Biochemist: The target is an HMA domain-containing protein: MPDRELSKCRDIVVLAEPDAAAALLGRLPGVSAQAFPDQQRVTVRYDVDQHQYQQLRALLLQCGFPLEDSHYARMRDALIDYSESVQLHNLGVPATALKSREAYMHVYEQHMHGDHDATPEELRREL

The starting antibody Fv, numbered sequentially along each chain, is: VH: QVQLQESGAEVMKPGASVKISCKATGYKFKNYFMEWMKQRPGGGLEYIGEIFPKLGLIYYNEKFKGKATFTADTSSNTAYMQLSSLTSEDSAVYYCARYDYGNYYWGQGTTLTVSS VL: DIELTQSPATLSVTPGDSVSLSCRASQSVRSYLHWYQQKSHEPPRLLIKYASTLVSGIPSRFSGSGSGTDFTLSINSVETEDFGMYFCGQSAGQPITFGGGTKLEIK

Backbone model:
Amino acid sequence: MPDRELSKCRDIVVLAEPDAAAALLGRLPGVSAQAFPDQQRVTVRYDVDQHQYQQLRALLLQCGFPLEDSHYARMRDALIDYSESVQLHNLGVPATALKSREAYMHVYEQHMHGDHDATPEELRREL
Amino acid sequence: QVQLQESGAEVMKPGASVKISCKATGYKFKNYFMEWMKQRPGGGLEYIGEIFPKLGLIYYNEKFKGKATFTADTSSNTAYMQLSSLTSEDSAVYYCARYDYGNYYWGQGTTLTVSS
Amino acid sequence: DIELTQSPATLSVTPGDSVSLSCRASQSVRSYLHWYQQKSHEPPRLLIKYASTLVSGIPSRFSGSGSGTDFTLSINSVETEDFGMYFCGQSAGQPITFGGGTKLEIK
């Protein structure tokens, strides 16, 4: 990798509630995000050594935001994920902390309080 | 319009606990993190932590672990922060806030006075 | 935690003066530095986001500059409604942190 630019700007198609998805991502440290609801799109900016496309998408899915799920989208996402993994490898960043949505889950404590009596279905399925 | 309405001012004795509420209107409460901030007189803001009401996901700033406890009631669109084992160091204004594109919607603030 | 140090602690000025407020971070926050104004008994108001982006509805006499560790808020020709407290805040690292503030007061 001859270029050391860490800055990434990615588009994520969010099929419902793109404003809320952008707000969720934009409050992460070192992330800015903006929604374009007419296009069902969130534009997200980050440095690849702090966040990765795969982890940001995983967080949205965990929080219940439906993302584009087509063969084309899966191929594009896999290419982006691979590209970022290669860049991180070439920068000497340890790969073990880079690919797990569980890493974002371990930052947040789950607290069962108020009006609920069970673990949310989405979180249960991923665990 | 997004509005955050906090509970009223509190005067408490050392060692007590207090629960501050933040009622949200004008948006889908459960789909946004609610954040909490502390501001002592003449001082800057301190981030306490946040809760995602839909899933009950919580982050506490390490400085406030054991001091603050967050809950949320999605049926009443109300977030709560409980502060325990109060000391004079807890006397401050407390804000709830919701992130929005590099900005925040703020509650009006809840003044807590802890005096012996 | 990333510390933000603001200086000076107090600025006493006459309306019409131009001023600059400083915020220094203990480590690089890149451009994830924001400026807030706070009047007595009110929540903060965002003026500048991401070091230099003026928030919609904020007067153009406010501007921000800097990146990394050294940041400046400039007010060109201070008006009477500008007196109050000014804070910087960073969103580059967890937890987010704020400076101790600069009080802008009438001379």

Where does it sit?

Structural biologist: VH covers the target helix carrying Ala23, Leu24 and Arg27, near the acidic Glu17 and Asp19. VL meets the target's Gly30 loop, along with Asp47 and Gln50. None of these antibodies has been made or assayed, so structures and binding effects alike are predictions.

Biochemist: What happens with VH F52V and Y101K?

Structural biologist: Predicted affinity decreases sharply, and no reliable pose emerges. VH Phe52 rests on target Leu24 and Cys63, while VH Tyr101 hydrogen-bonds to target Asp19 and lies against Ala33 through Ala35. Valine and lysine probably cannot replace those broad rings.

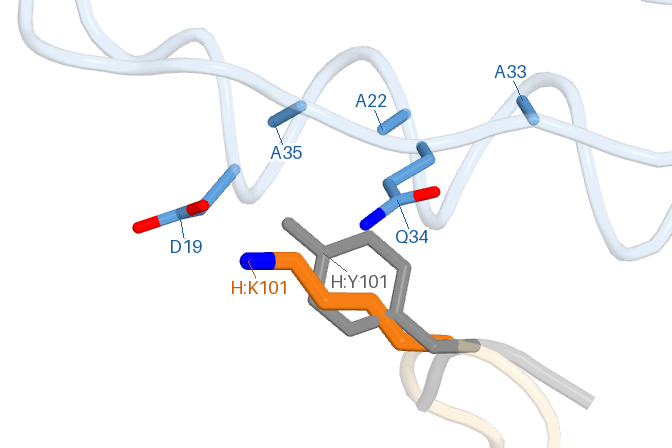
VH Y101K on the earlier pose, with the old side chain gray, the new one orange, and target Asp19, Ala22 and Gln34 blue. The close-ups each come from a single predicted structure, whose polar contacts are dashed; the text goes by what most predictions agree on, which may be fewer bonds.

Biochemist: And VH K28R with VL A92V?

Structural biologist: They are expected to reduce affinity greatly, leaving the placement uncertain. Arginine keeps the charge that pairs VH Lys28 with target Glu17. The VL Ala92 backbone hydrogen-bonds to target Gln50, and branched valine might crowd it, though neither change is isolated.

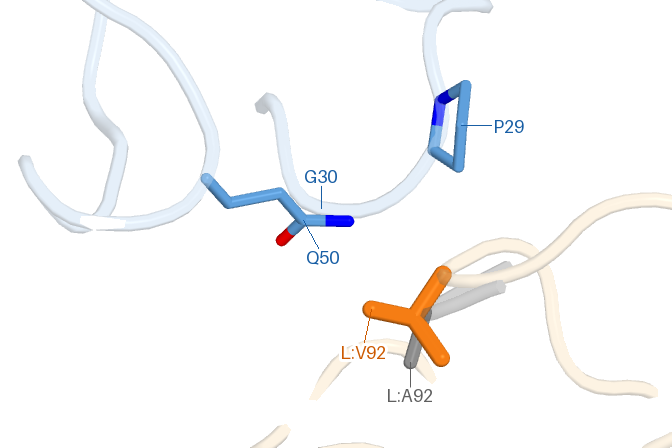
VL A92V on the earlier pose, beside target Pro29, Gly30 and Gln50.

Biochemist: What about VH G56S and L57P with VL A92P?

Structural biologist: Predicted affinity falls steeply, without a dependable pose. VH Gly56 and VL Ala92 make backbone hydrogen bonds to target His111 and Gln50, respectively, and VH Leu57 touches target Met105. Proline restricts the backbone and lacks an amide hydrogen, so both loops may distort.

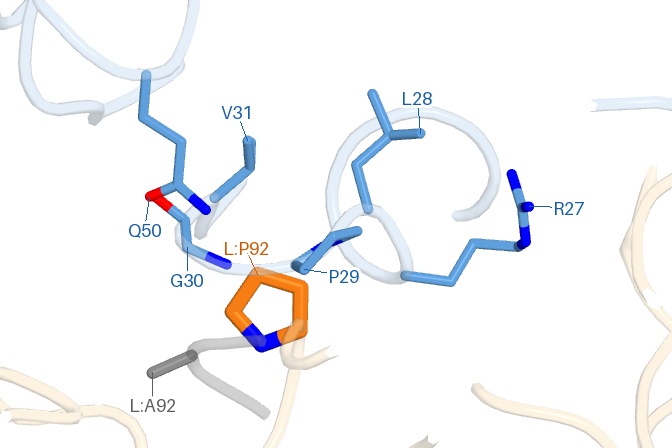
VL A92P on the earlier pose, near target Pro29, Gly30 and Gln50.

Biochemist: How do VH F33T and VL Y32N fare?

Structural biologist: A large decrease in affinity is predicted, and the complex is unresolved. VH Phe33 contacts target Leu24, Arg27 and Tyr108. VL Tyr32 covers target Gly30 and Val31, hydrogen-bonding to the Gly30 backbone. Shorter side chains probably leave gaps at both patches.

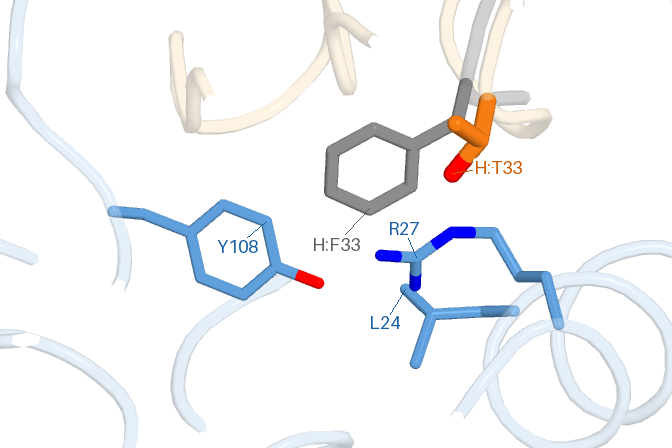
VH F33T on the earlier pose, with target Leu24, Arg27 and Tyr108.

Biochemist: And VH N31D with Y99L?

Structural biologist: Predicted affinity decreases greatly, with no trustworthy pose. VH Asn31 only grazes target Glu17, but aspartate could repel it. VH Tyr99 lies along target Ala23, Gly26 and Arg27 and hydrogen-bonds to the Gly26 backbone, which a leucine side chain cannot do.

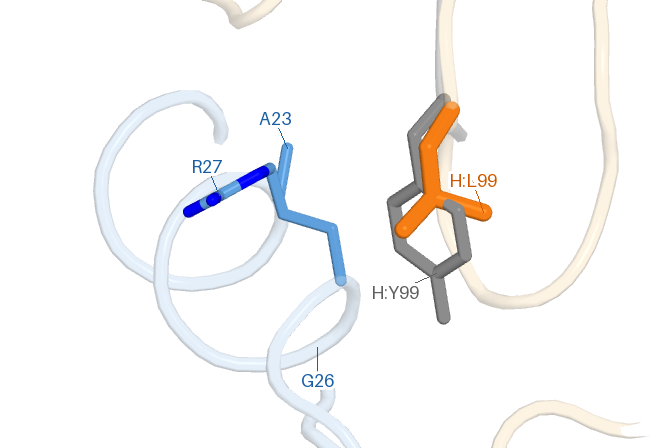
VH Y99L on the earlier pose, against target Ala23, Gly26 and Arg27.

Biochemist: What about VH N31S with F33Q?

Structural biologist: Predicted affinity increases, making this the current lead. VH Ser31 gains a hydrogen bond to target Glu17. VH Gln33 still touches target Leu24 and now hydrogen-bonds to Tyr108. As the pose shifts, target Arg27 gains a hydrogen bond from VH Tyr104 and contact with VL Ile96. Either change could be responsible.

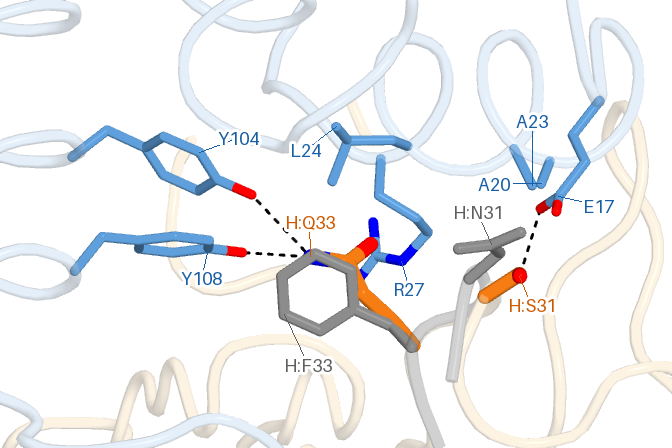
VH F33Q and N31S, with target Glu17, Leu24, Arg27 and Tyr108.

Biochemist: From that lead, what do VH Q33I and VL Q94Y do?

Structural biologist: They are expected to reduce affinity sharply, and no clear pose results. Isoleucine cannot keep the hydrogen bond from VH Gln33 to target Tyr108, and tyrosine may be too bulky where VL Gln94 meets target Pro29.

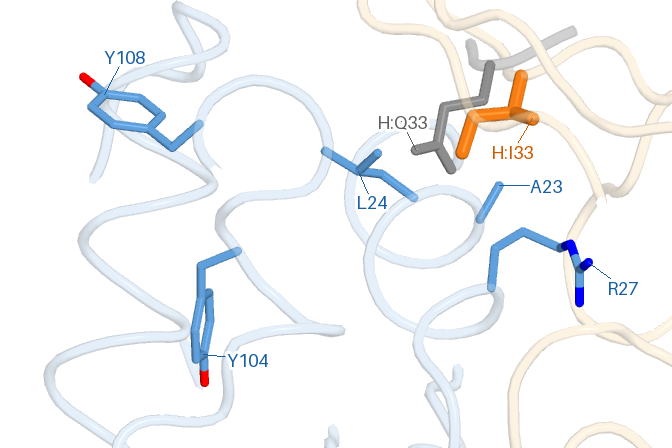
VH Q33I, near target Leu24, Arg27 and Tyr108.

Biochemist: And VL Q94Y with VH K54R?

Structural biologist: Predicted affinity again decreases greatly. VL Tyr94 keeps the contact with target Pro29, and VH Arg54 forms a salt bridge to target Glu17 that lysine lacks. However, the pose shifts, separating VH Ser31, Tyr32 and Gln33 from target Glu17, Ala20 and Leu24, respectively. Those losses may outweigh the new contacts.

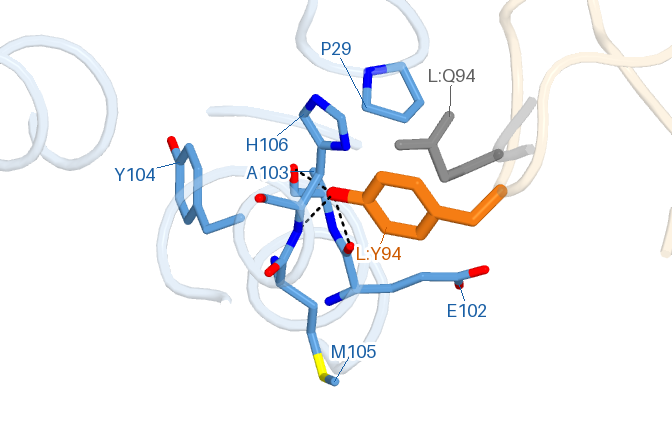
VL Q94Y, near target Pro29, Tyr104 and Met105.

Biochemist: What comes of VH Q33T and Y99W with VL Y32N?

Structural biologist: Predicted affinity decreases. VH Thr33 hardly reaches target Leu24, and VH Trp99 keeps target Arg27 but loses Ala23 and Gly26. VL Asn32 still touches target Gly30, without the hydrogen bond or the Val31 contact. The shifted interface seems to fit less closely.

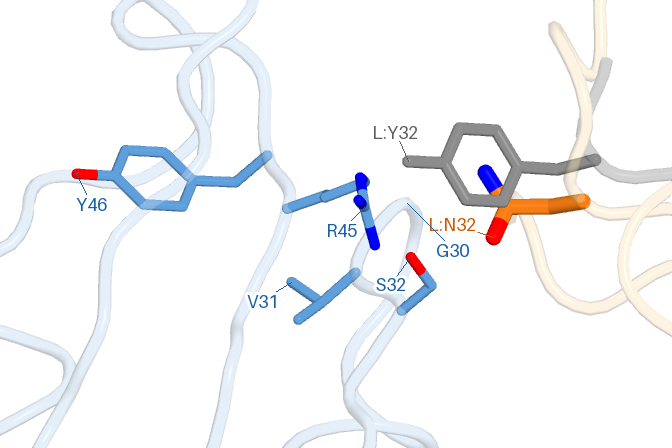
VL Y32N, beside target Gly30, Val31 and Ser32.

Biochemist: And the trial of VH P53I and Y101D with VL S91Y?

Structural biologist: Expected affinity drops steeply, with no settled pose. Aspartate removes the VH Tyr101 ring from target Ala33 and Gln34. A bulky replacement for VL Ser91 could disturb its backbone hydrogen bond to target Gly30. VH Pro53 makes no lasting contact but may shape its loop.

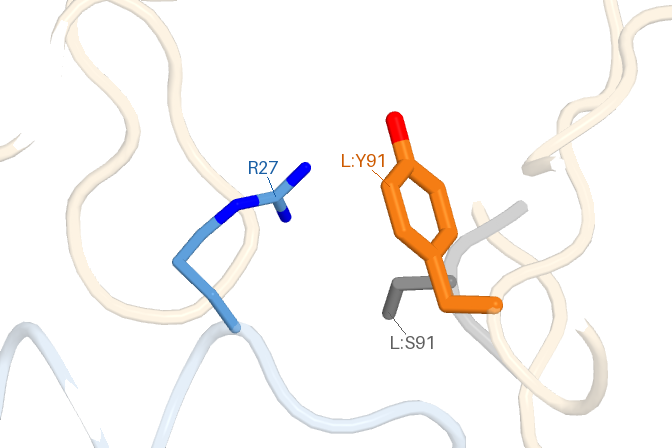
VL S91Y, with target Arg27.

Biochemist: What about VH Q33I and K54R with VL I96F?

Structural biologist: This combination is expected to enhance affinity and becomes the current lead. VH Ile33 trades the target Tyr108 hydrogen bond for contact with Arg27, keeping Leu24. VH Arg54 pairs with target Glu17 and hydrogen-bonds to the Cys63 backbone. The larger VL Phe96 reaches target Pro29 as well as Arg27, although the shifted pose costs VH Glu50 its salt bridge to that arginine. Both VH changes fare badly alongside VL Q94Y, suggesting that tyrosine is the liability there.

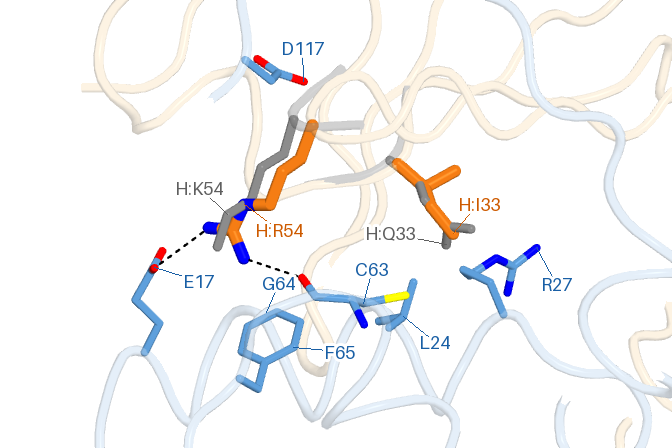
VH K54R and Q33I, with target Glu17, Leu24, Arg27 and Cys63.

Biochemist: How does that lead respond to VH Y32P, Y99R and Y101E?

Structural biologist: Predicted affinity decreases sharply, and the placement becomes unreliable. These tyrosines cover the target helix from Asp19 to Arg27. Besides removing the rings, the changes probably bring like charges together: VH Arg99 near target Arg27, and VH Glu101 near target Asp19.

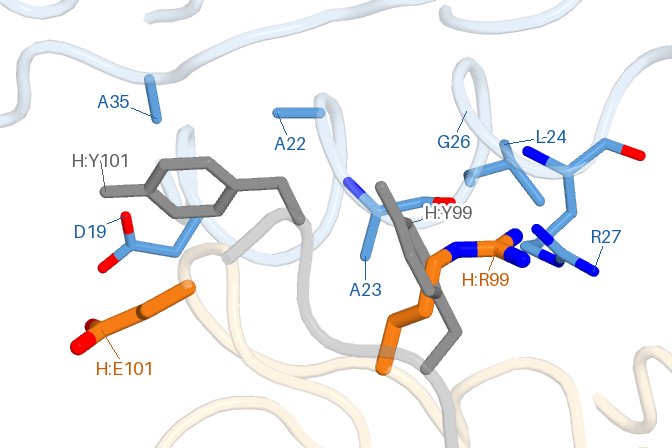
VH Y99R and Y101E on the earlier pose, near target Asp19, Ala23 and Arg27.

Biochemist: And VH E35W with VL R30D?

Structural biologist: A large loss of affinity is expected, with no convincing pose. VH Glu35 forms a salt bridge with target Arg27, as VL Arg30 does with target Asp47. Tryptophan removes one charge and aspartate reverses the other, likely turning attraction into repulsion.

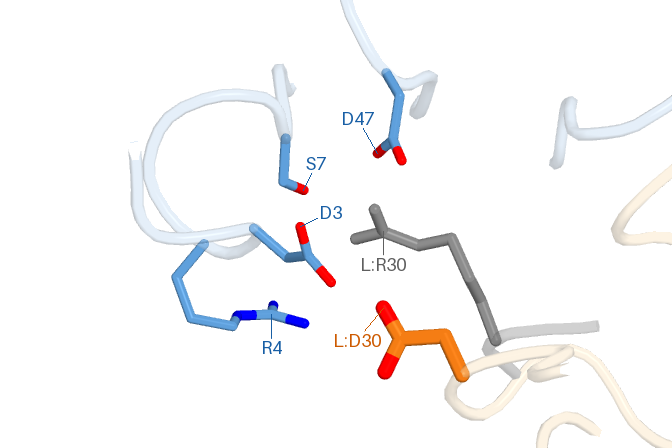
VL R30D on the earlier pose, near target Arg4, Ser7 and Asp47.

Biochemist: What do VH I58F and Y59W do?

Structural biologist: They are expected to reduce affinity. VH Phe58 touches target Glu109 instead of His111, and VH Trp59 only brushes target Val107, where tyrosine sits closely. The larger rings apparently fit this edge less well, despite gains elsewhere.

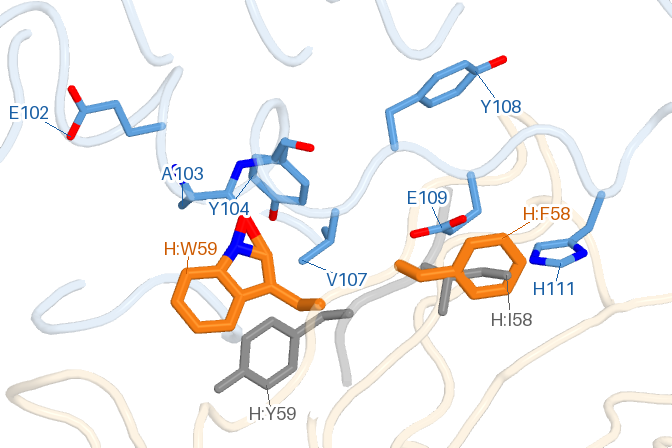
VH I58F and Y59W, with target Val107, Glu109 and His111.

Biochemist: And VH R54Y, G56A and Y59N?

Structural biologist: Predicted affinity falls far below the current lead's. VH Tyr54 lies against target Glu17, Ala20 and Phe65 but lacks arginine's salt bridge and hydrogen bond. VH Asn59 loosens contact with target Val107, and VH Ala56, like glycine, scarcely meets the target. The shifted pose also parts VH Phe52 from target Cys63, so several losses may contribute.

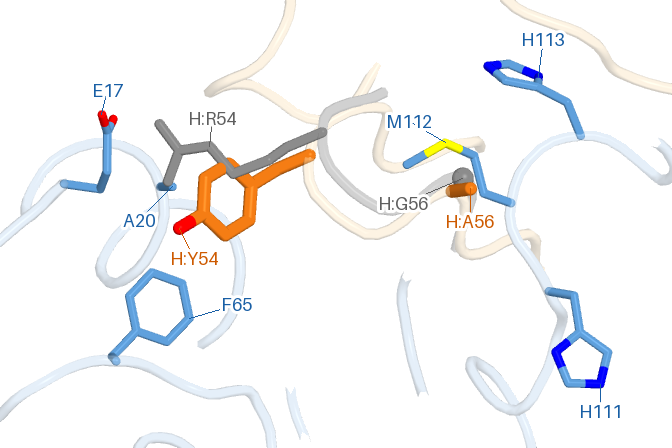
VH R54Y and G56A, with the old binder on the new pose, near target Glu17, Phe65 and His111.

Biochemist: What about VH E50W with G102N?

Structural biologist: Affinity is predicted to increase, and this becomes the current lead. The hydrogen bond from VH Glu50 to target Tyr108 disappears, the pose shifts, and neither new residue consistently touches the target. The contacts do not explain the gain.

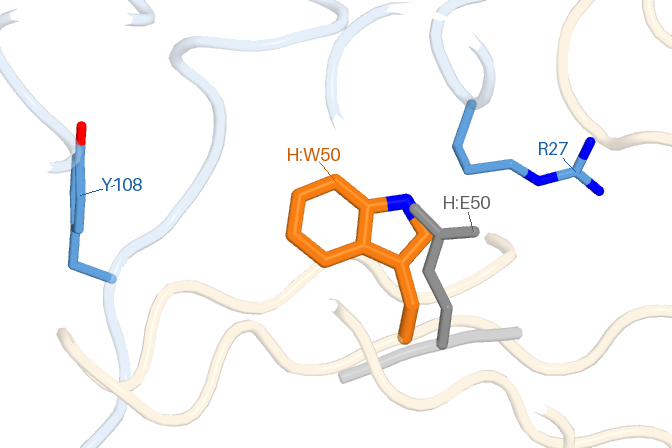
VH E50W, with target Arg27 and Tyr108.

Biochemist: And VH S31R and E35G with VL Y50T?

Structural biologist: Predicted affinity decreases greatly. VH Ser31, VH Glu35 and VL Tyr50 engage target Glu17, Arg27 and Ser32, respectively, and their replacements keep none of this. The antibody adopts a different pose, perhaps for lack of those anchors, with VH Arg31 hydrogen-bonding to target Gln54 and Ser85.

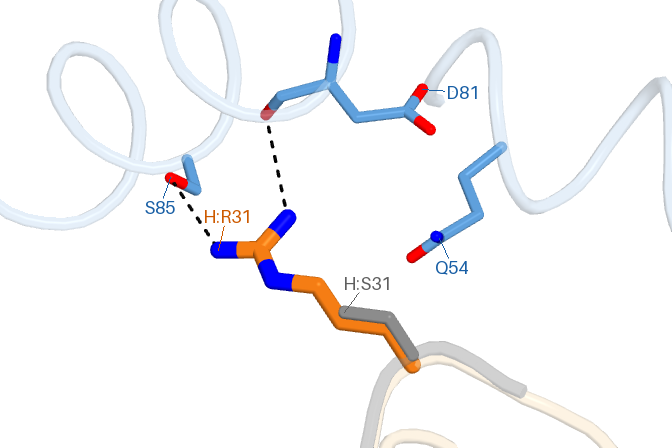
VH S31R, with the old binder on the new pose, near target Gln54, Asp81 and Ser85.

Biochemist: Which design is best overall?

Structural biologist: The one carrying VH N31S, F33I, E50W, K54R and G102N with VL I96F. Its predicted affinity is far above the start's, and its interface is modelled with confidence: VH: QVQLQESGAEVMKPGASVKISCKATGYKFKSYIMEWMKQRPGGGLEYIGWIFPRLGLIYYNEKFKGKATFTADTSSNTAYMQLSSLTSEDSAVYYCARYDYNNYYWGQGTTLTVSS VL: DIELTQSPATLSVTPGDSVSLSCRASQSVRSYLHWYQQKSHEPPRLLIKYASTLVSGIPSRFSGSGSGTDFTLSINSVETEDFGMYFCGQSAGQPFTFGGGTKLEIK

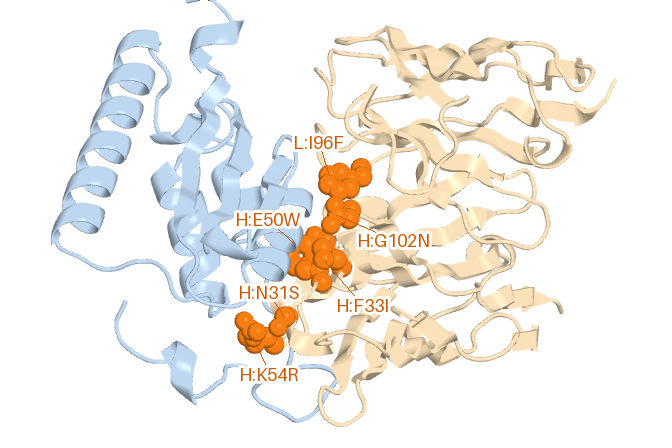
The final complex, with the target pale blue, the binder pale orange and changed side chains as orange spheres.

Biochemist: So what does this target want from a binder?

Structural biologist: The predictions favor surrounding target Arg27 with an acid at VH Glu35, a hydrogen-bonding partner at VH Tyr104, and packing from VH Ile33, VH Tyr99 and VL Phe96. Target acids suit complementary partners: VH Ser31 and Arg54 for Glu17, and VL Arg30 for Asp47. Aromatic coverage comes from VH Tyr32, Phe52 and Tyr101, while VL Tyr32 and the backbones of VL Ser91 and Ala92 hold target Gly30.

They disfavor replacing those rings with small or charged residues, reversing salt bridges, adding prolines to contact loops, and enlarging VL positions 91, 92 or 94. Because every trial combines changes, each single-position preference remains an inference.